Designing a minibinder against a ribosome recycling factor domain

The target was a ribosome recycling factor domain-containing protein from the Patescibacteria group.

Target sequence, possibly one domain of the protein: MELIEQIKEKFNALAGTFKEELSGIRTNRPTPKLIENIEVDYLGQMTPIKHIGSIGVELPRDLVVSVWDQGAASNVSKAINEAKLGVNVSEQGKIIRVQLPELTEERKQELIKVIKVMAENVRIKMRNERDEAQKTIKEDKDEDVVFKGKERLQGLVDTFNKEIEDLTARKTKEILE

Starting binder sequence: MTPEERKEELKALYRAVIEVMGLEGGAKAITAVIQSRIEDAGTPEEREAAQIAIEAFSEVLREQ

Structure prediction before any mutation:
């Protein structure tokens, strides 16, 4: 079982990396993650927005930054604009409002194709790991051990192919909304 | 669709992949996908499609 557990861990890592890559793709749904790590010049020190104020979501497409020091508001607004996120920024007092324009249909279709490339890439990486594991399994002289090892490996492959498919489908749905 | 139109579509896709994944990550992903399709190509049409993809990728890399 040590080999099968090792392969499972490798598959989990590959799927986790894929999930993380997907989370970085912008959709029409606003998330604080879009702006929270943007660095702002605050009192002479580059400081992430999340450390200068709170970030809220106002559906359908707004992020609202509430700075505790009004003196930081213009630098926060400036930093968000300079990030070139294609967003509209307005400032009133301690509040910086970030409006996300809708993705065009052309951009939505483009991102869906990118996600398909990403999914195909992770499946190729999993296939390579599967093929290396099969070589190890086939080296055993006991035919019953080889048979059971192949069966367990195929079960893992099926499980993780389904996970990649599900992640892809969910992200595609988010882009199309 | 002409081979040239197909190549321009692939170049746009590959630029978008690089935009999303970064140059190193995107190039590795595109390379892996193209190589897999070359290995799986059984028809002249599939081999031609793979050649167009190689050309598109090469042209995009020269832009970087």
């Amino acid at each position: 079982m040590e080999l099968i557990e090792q392969i499972k861990e490798k598959f989990n890592a590959l799927a986790g990396t894929f999930k993380e890559e997907l989370s970085g793709i912008r959709t029409n749904r606003p998330t604080p993650k879009l702006i929270e790590n943007i660095e702002v010049d605050y009192l002479g020190q580059m400081t992430p927005i999340k450390h200068i104020g709170s970030i809220g979501v106002e559906l359908p497409r707004d992020l609202v930054v509430s700075v505790w020091d009004q003196g930081a508001a213009s630098n926060v607004s400036k930093a968000i604009n300079e990030a070139k996120l294609g967003v509209n920024v307005s400032e009133q007092g301690k509040i910086i409002r970030v409006q996300l324009p809708e993705l065009t249909e052309e951009r939505k279709q483009e991102l869906i194709k990118v996600i398909k490339v990403m999914a195909e890439n992770v499946r190729i990486k999993m296939r390579n790991e599967r093929d290396e594991a099969q070589k190890t399994i086939k080296e055993d002289k006991d035919e019953d051990v080889v048979f059971k090892g192949k069966e367990r490996l195929q079960g893992l492959v099926d499980t993780f192919n389904k996970e990649i498919e599900d992640l892809t489908a969910r992200k595609t749905k988010e882009i199309l909304e | 669709m002409t081979p040239e139109e197909r190549k321009e579509e692939l170049k746009a896709l590959y630029r978008a992949v690089i935009e999303v994944m970064g140059l190193e990550g995107g190039a590795k992903a595109i390379t892996a996908v193209i190589q897999s399709r070359i290995e799986d190509a059984g028809t002249p049409e599939e081999r031609e499609a793979a050649q167009i993809a190689i050309e598109a990728f090469s042209e995009v890399l020269r832009e970087q």

All structures and binding outcomes described here were computed, and none was measured.

The first round tried Val20Ala in the binder's first helix, where the valine rested against target Ile25 and Val114. The variant was predicted to bind far worse and was dropped. It could not be placed on the target with confidence, so its contacts were unknown. Removing two methyl groups probably left a hydrophobic patch underfilled.

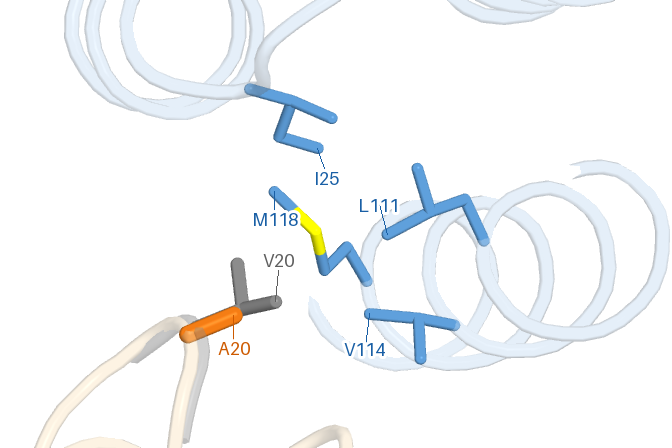
Val20Ala overlaid on the parent's pose near target Ile25, Leu111, Val114 and Met118, with the old side chain gray, the new one orange and target residues blue. In every panel, a dashed line is a polar contact in that particular model; the discussion ignores those that don't recur across predictions.

Round two made Met21Gln, replacing a binder methionine that lay against target Met118. Computed binding went down sharply, and the methionine stayed. No reliable complex emerged. Glutamine is about as long as methionine, but its amide seeks hydrogen bonds, which likely made it a poor partner for a nonpolar side chain.

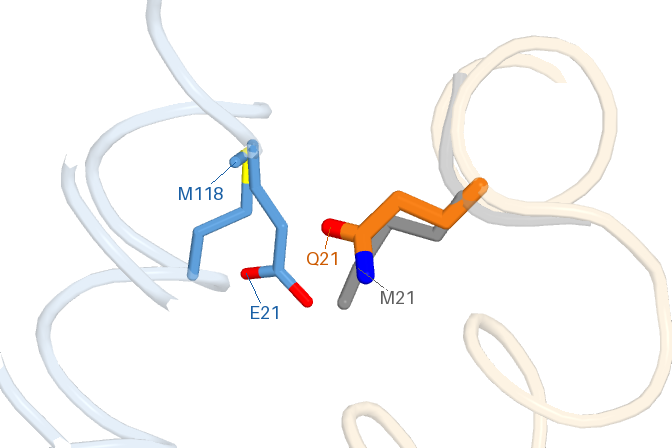
Met21Gln overlaid on the parent's pose, with target Glu21 and Met118.

Round three moved to the binder's second helix with Val33Arg, where the valine touched target Glu120. This change came out far behind in the prediction and was discarded. Arginine might have paired with that glutamate, but the variant had no trustworthy bound arrangement. A long, charged side chain may have been hard to accommodate near the target's hydrophobic Val117 and Ile124.

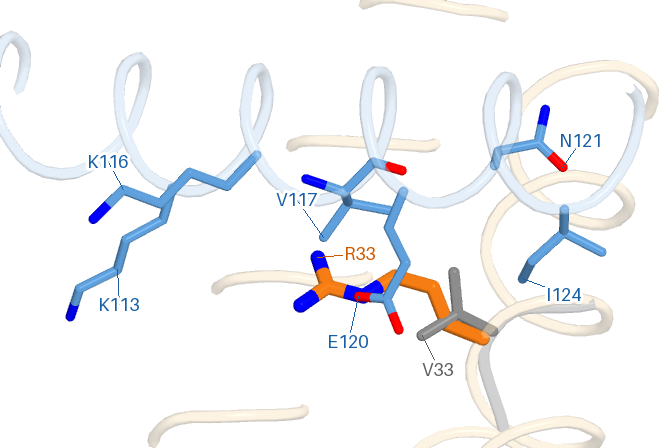
Val33Arg overlaid on the parent's pose, with target Lys113, Lys116, Val117, Glu120, Asn121 and Ile124.

Round four tried Val33Tyr on the same valine beside target Glu120. The variant was predicted to bind better and became the parent sequence. Tyrosine kept the Glu120 contact and also reached target Val117, suggesting that its uncharged ring covered nonpolar surface that the valine had missed.

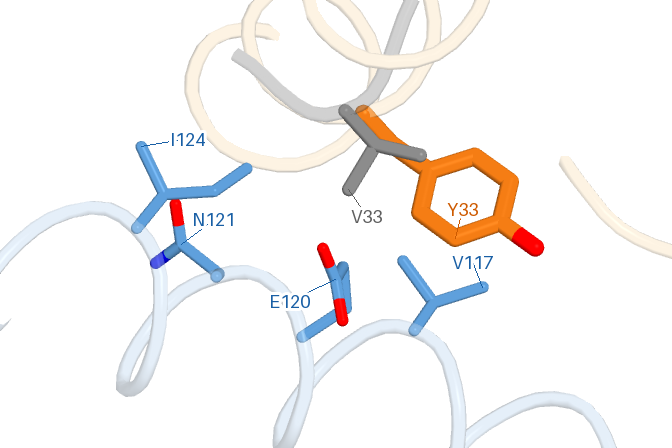
Val33Tyr, with target Val117, Glu120, Asn121 and Ile124.

In round five, Gly25Lys replaced a glycine in the binder's second helix that had no lasting contact with the target. Computed binding went up, and the change was carried forward. The lysine only grazed target Glu21, too little to explain the gain alone. A loose attraction between opposite charges may have helped, as may lysine's greater tendency to form a helix.

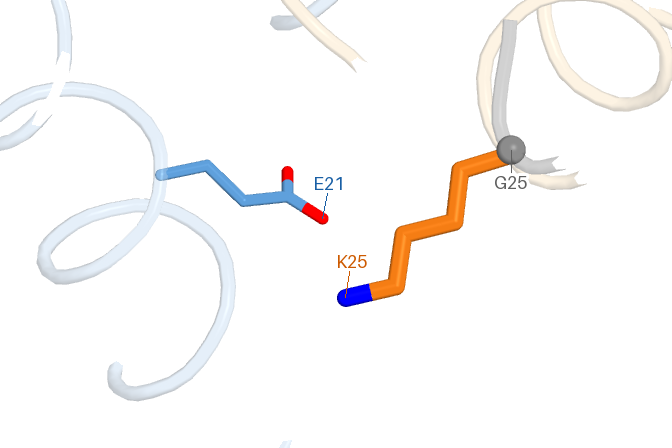
Gly25Lys, with target Glu21.

Round six combined Ala29Ile/Ala32Asn in the second helix. Binder Ala29 sat against target Asn121, while Ala32 just brushed target Asn121 and Ile124. The pair came out ahead in the prediction, and both changes entered the parent sequence. Ile29 touched target Val117 as well as Asn121, and Asn32 formed a hydrogen bond to Asn121. Elsewhere, binder Met21 gained a contact with target Glu21. Fuller packing and a matched pair of amides were both plausible benefits, but neither change was tested alone.

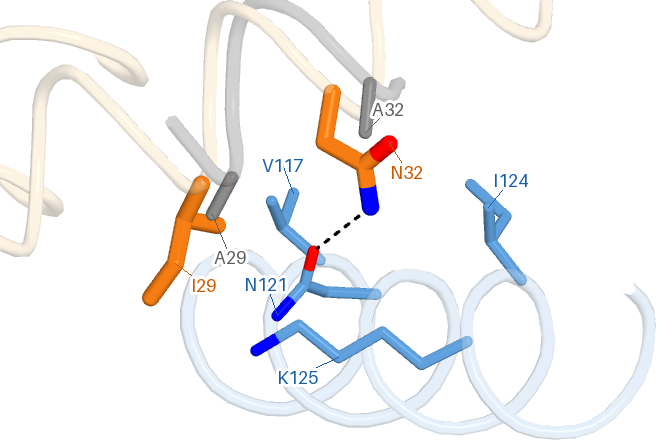
Ala29Ile/Ala32Asn, with target Val117, Asn121, Ile124 and Lys125.

Round seven paired Glu19Lys/Asn32Val. Glu19, in the binder's first helix, formed a salt bridge with target Arg107 while lying near the like-charged target Glu110, and binder Asn32 held its hydrogen bond to target Asn121. Together the changes were predicted to diminish binding, and neither was kept. Lys19 put a positive charge beside Arg107, and Val32 traded the hydrogen bond for packing against target Asn121 and Ile124. Binder Asp40 gained a salt bridge to target Arg127. The charge reversal, the missing hydrogen bond or both could have caused the decline.

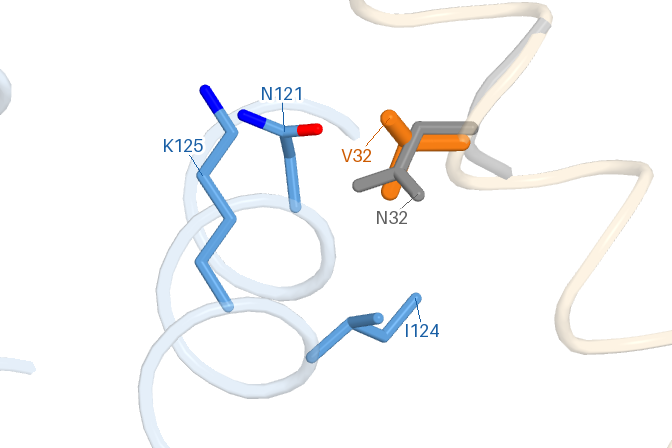
Asn32Val, with target Asn121, Ile124 and Lys125.

Round eight tested Leu10Phe in the first helix, at a leucine with no persistent target contact. Computed binding was about the same, and the parent sequence stood. The phenylalanine did not engage the target either, presumably because the position lay outside the interface.

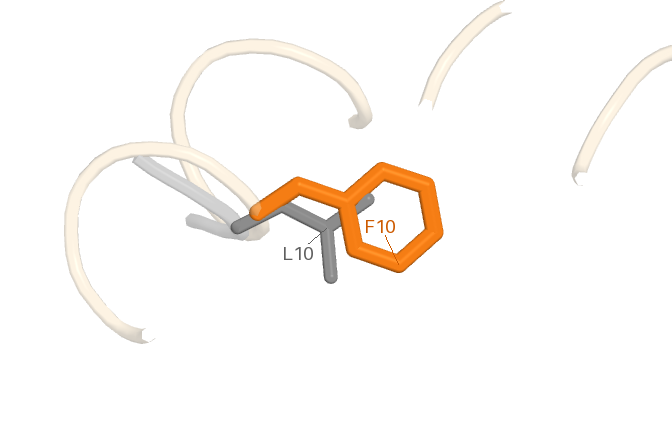
Leu10Phe, with no target residue near enough to be drawn.

Round nine made Glu19Met, replacing the binder glutamate that paired with target Arg107 near Glu110. The variant was predicted to bind far worse and was set aside. Its position on the target was uncertain, leaving no contacts to interpret. A neutral methionine could not have kept the salt bridge, which was probably part of the cost.

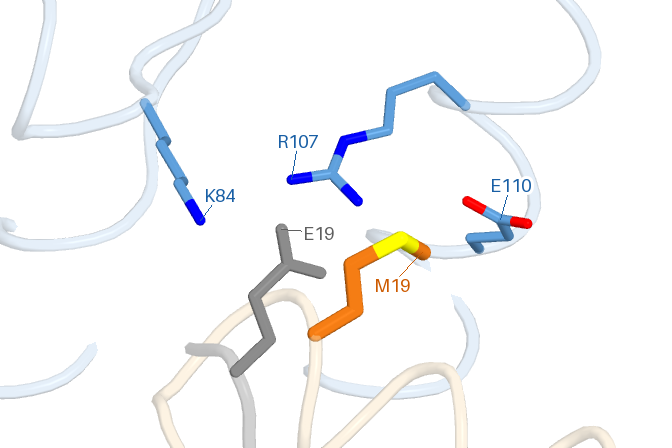
Glu19Met, with target Lys84, Arg107 and Glu110.

In round ten, Ala16Ile enlarged a first-helix alanine that touched target Glu110. It came out roughly level in the prediction and was not adopted. The isoleucine reached target Val114 as well as Glu110, and binder Met21 also met Val114. However, binder Leu13 and Val17 lost their contacts with Val114, and binder Tyr33 lost target Val117. The extra bulk seemed to redistribute the packing without improving it.

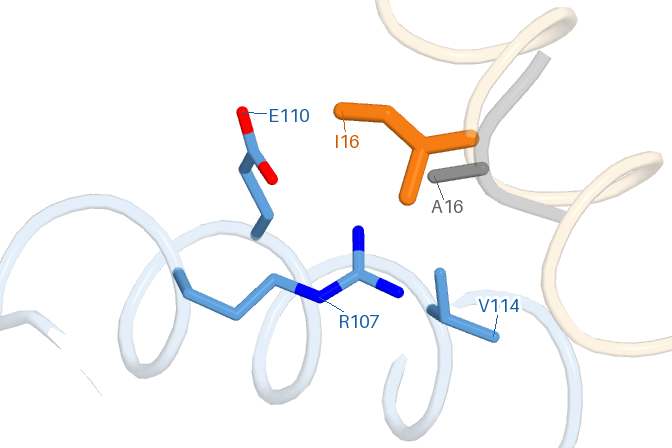
Ala16Ile, with target Arg107, Glu110 and Val114.

Round eleven tried Glu19Arg, again at the glutamate lying near the target's positive Arg107 and negative Glu110. Computed binding went down steeply, so the glutamate remained. The arginine formed a salt bridge with Glu110 but brought its own positive charge close to Arg107, and binder Leu13 lost contact with target Val114. Pairing with Glu110 was apparently no substitute for pairing with Arg107.

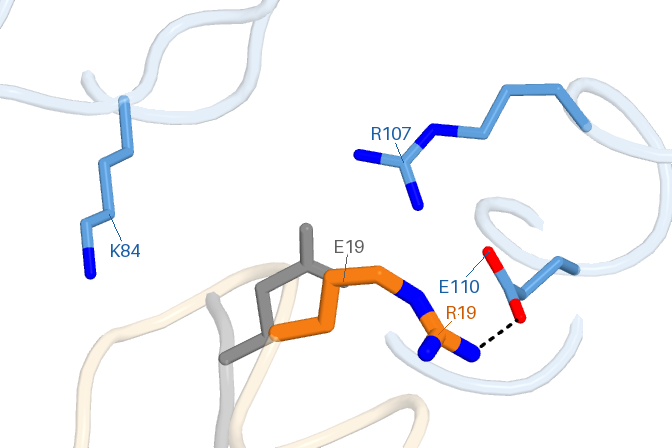
Glu19Arg, with target Lys84, Arg107 and Glu110.

Round twelve made Glu19Ala, shortening the side chain that bridged to target Arg107. The variant came out behind in the prediction and was not kept. Alanine made no consistent target contact, while binder Leu13 and Tyr33 lost target Val114 and Val117, respectively. Since alanine added neither bulk nor repulsion, the result suggested that the salt bridge itself mattered. The contacts did not explain why methionine had cost more.

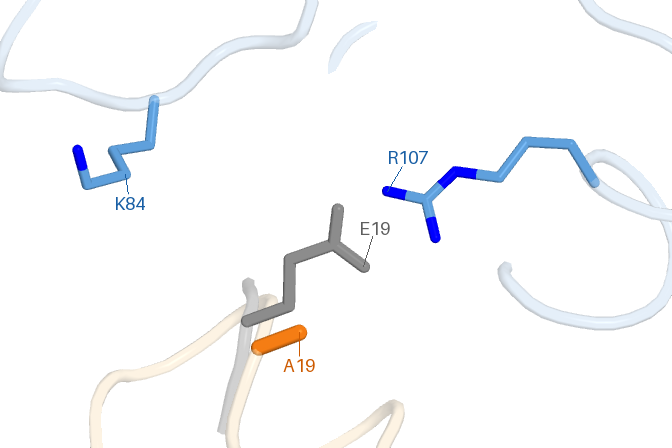
Glu19Ala, with target Lys84 and Arg107.

Round thirteen tested Met21Asp at the binder methionine, which by then touched both Glu21 and Met118 of the target. The change was predicted to diminish binding greatly and was rejected. No dependable bound structure was obtained. As with glutamine, a polar group probably could not replace the hydrophobic contact with Met118, and aspartate may also have been repelled by target Glu21.

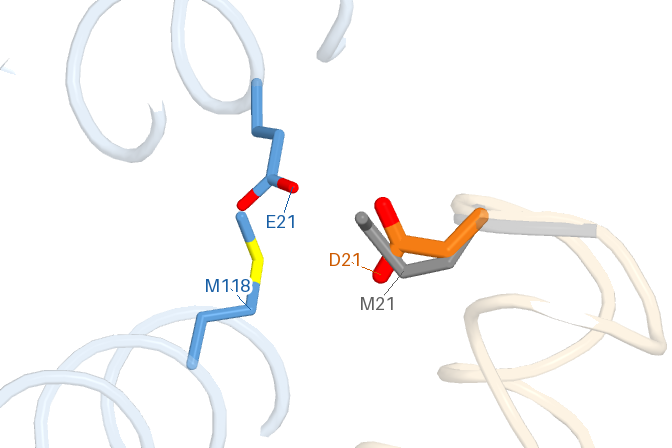
Met21Asp overlaid on the parent's pose, with target Glu21 and Met118.

Round fourteen made Tyr33Val, returning to the starting residue where the tyrosine lay against target Val117 and Glu120. This was predicted to boost binding, and the variant became the parent sequence. Valine now touched target Glu120, Asn121 and Ile124, and binder Asp40 gained a salt bridge with target Arg127. The preference seen in round four had therefore reversed after the binder acquired Lys25, Ile29 and Asn32. With larger neighbors at positions 29 and 32, a compact side chain may have let the second helix settle more snugly.

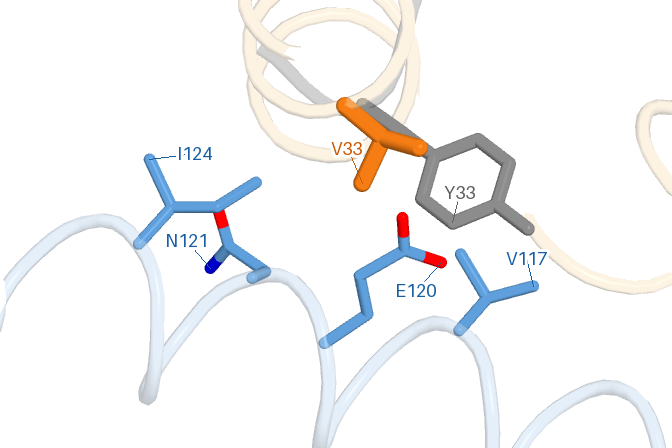
Tyr33Val, with target Val117, Glu120, Asn121 and Ile124.

Round fifteen tried Val33Ile on that valine, nestled among target Glu120, Asn121 and Ile124. Predicted binding hardly moved, and valine was retained. Isoleucine preserved those contacts and added target Val117, so there appeared to be room for the extra carbon but little to gain from it.

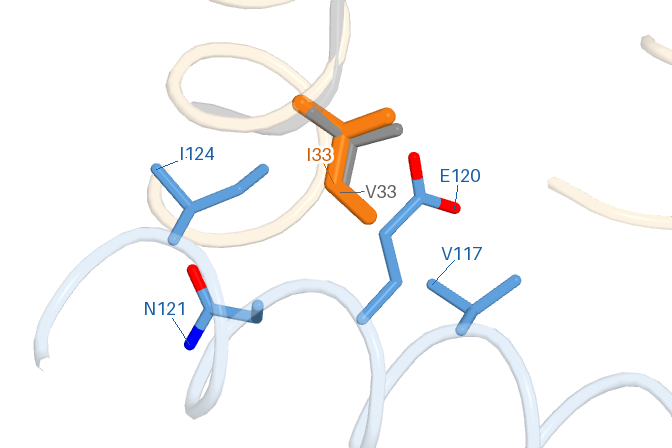
Val33Ile, with target Val117, Glu120, Asn121 and Ile124.

The best design overall was the one from round fourteen, which differed from the start by Gly25Lys/Ala29Ile/Ala32Asn. It was predicted to bind far better than the starting binder, and its interface was modelled with confidence.

Final binder sequence: MTPEERKEELKALYRAVIEVMGLEKGAKIITNVIQSRIEDAGTPEEREAAQIAIEAFSEVLREQ

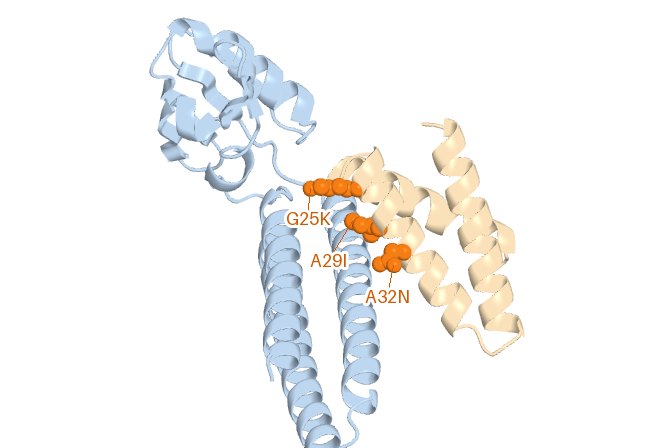
The whole final complex, with the target pale blue, the binder pale orange and the side chains that differ from the start as orange spheres.

For this target, the predictions favored a hydrophobic face on the binder's first helix, with Leu13 and Val17 against target Val114 and Val117, Val20 against target Ile25 and Val114, and Met21 against target Met118. Beside that face, they favored a glutamate at binder position 19 to pair with target Arg107. On the second helix, they preferred lysine to glycine at 25, and the combination of isoleucine at 29 and a hydrogen-bonding asparagine at 32 around target Asn121. With those in place, position 33 was best served by a compact, branched hydrophobic residue, either valine or isoleucine. Binder Arg37 paired with target Glu120, and binder Ser36 and Asp40 engaged target Arg127, although these positions, like 13 and 17, were never varied. Extra bulk at 10 or 16 brought no computed gain. The predictions argued against shrinking Val20, making Met21 polar or acidic, removing or reversing the charge of Glu19, and placing arginine at 33.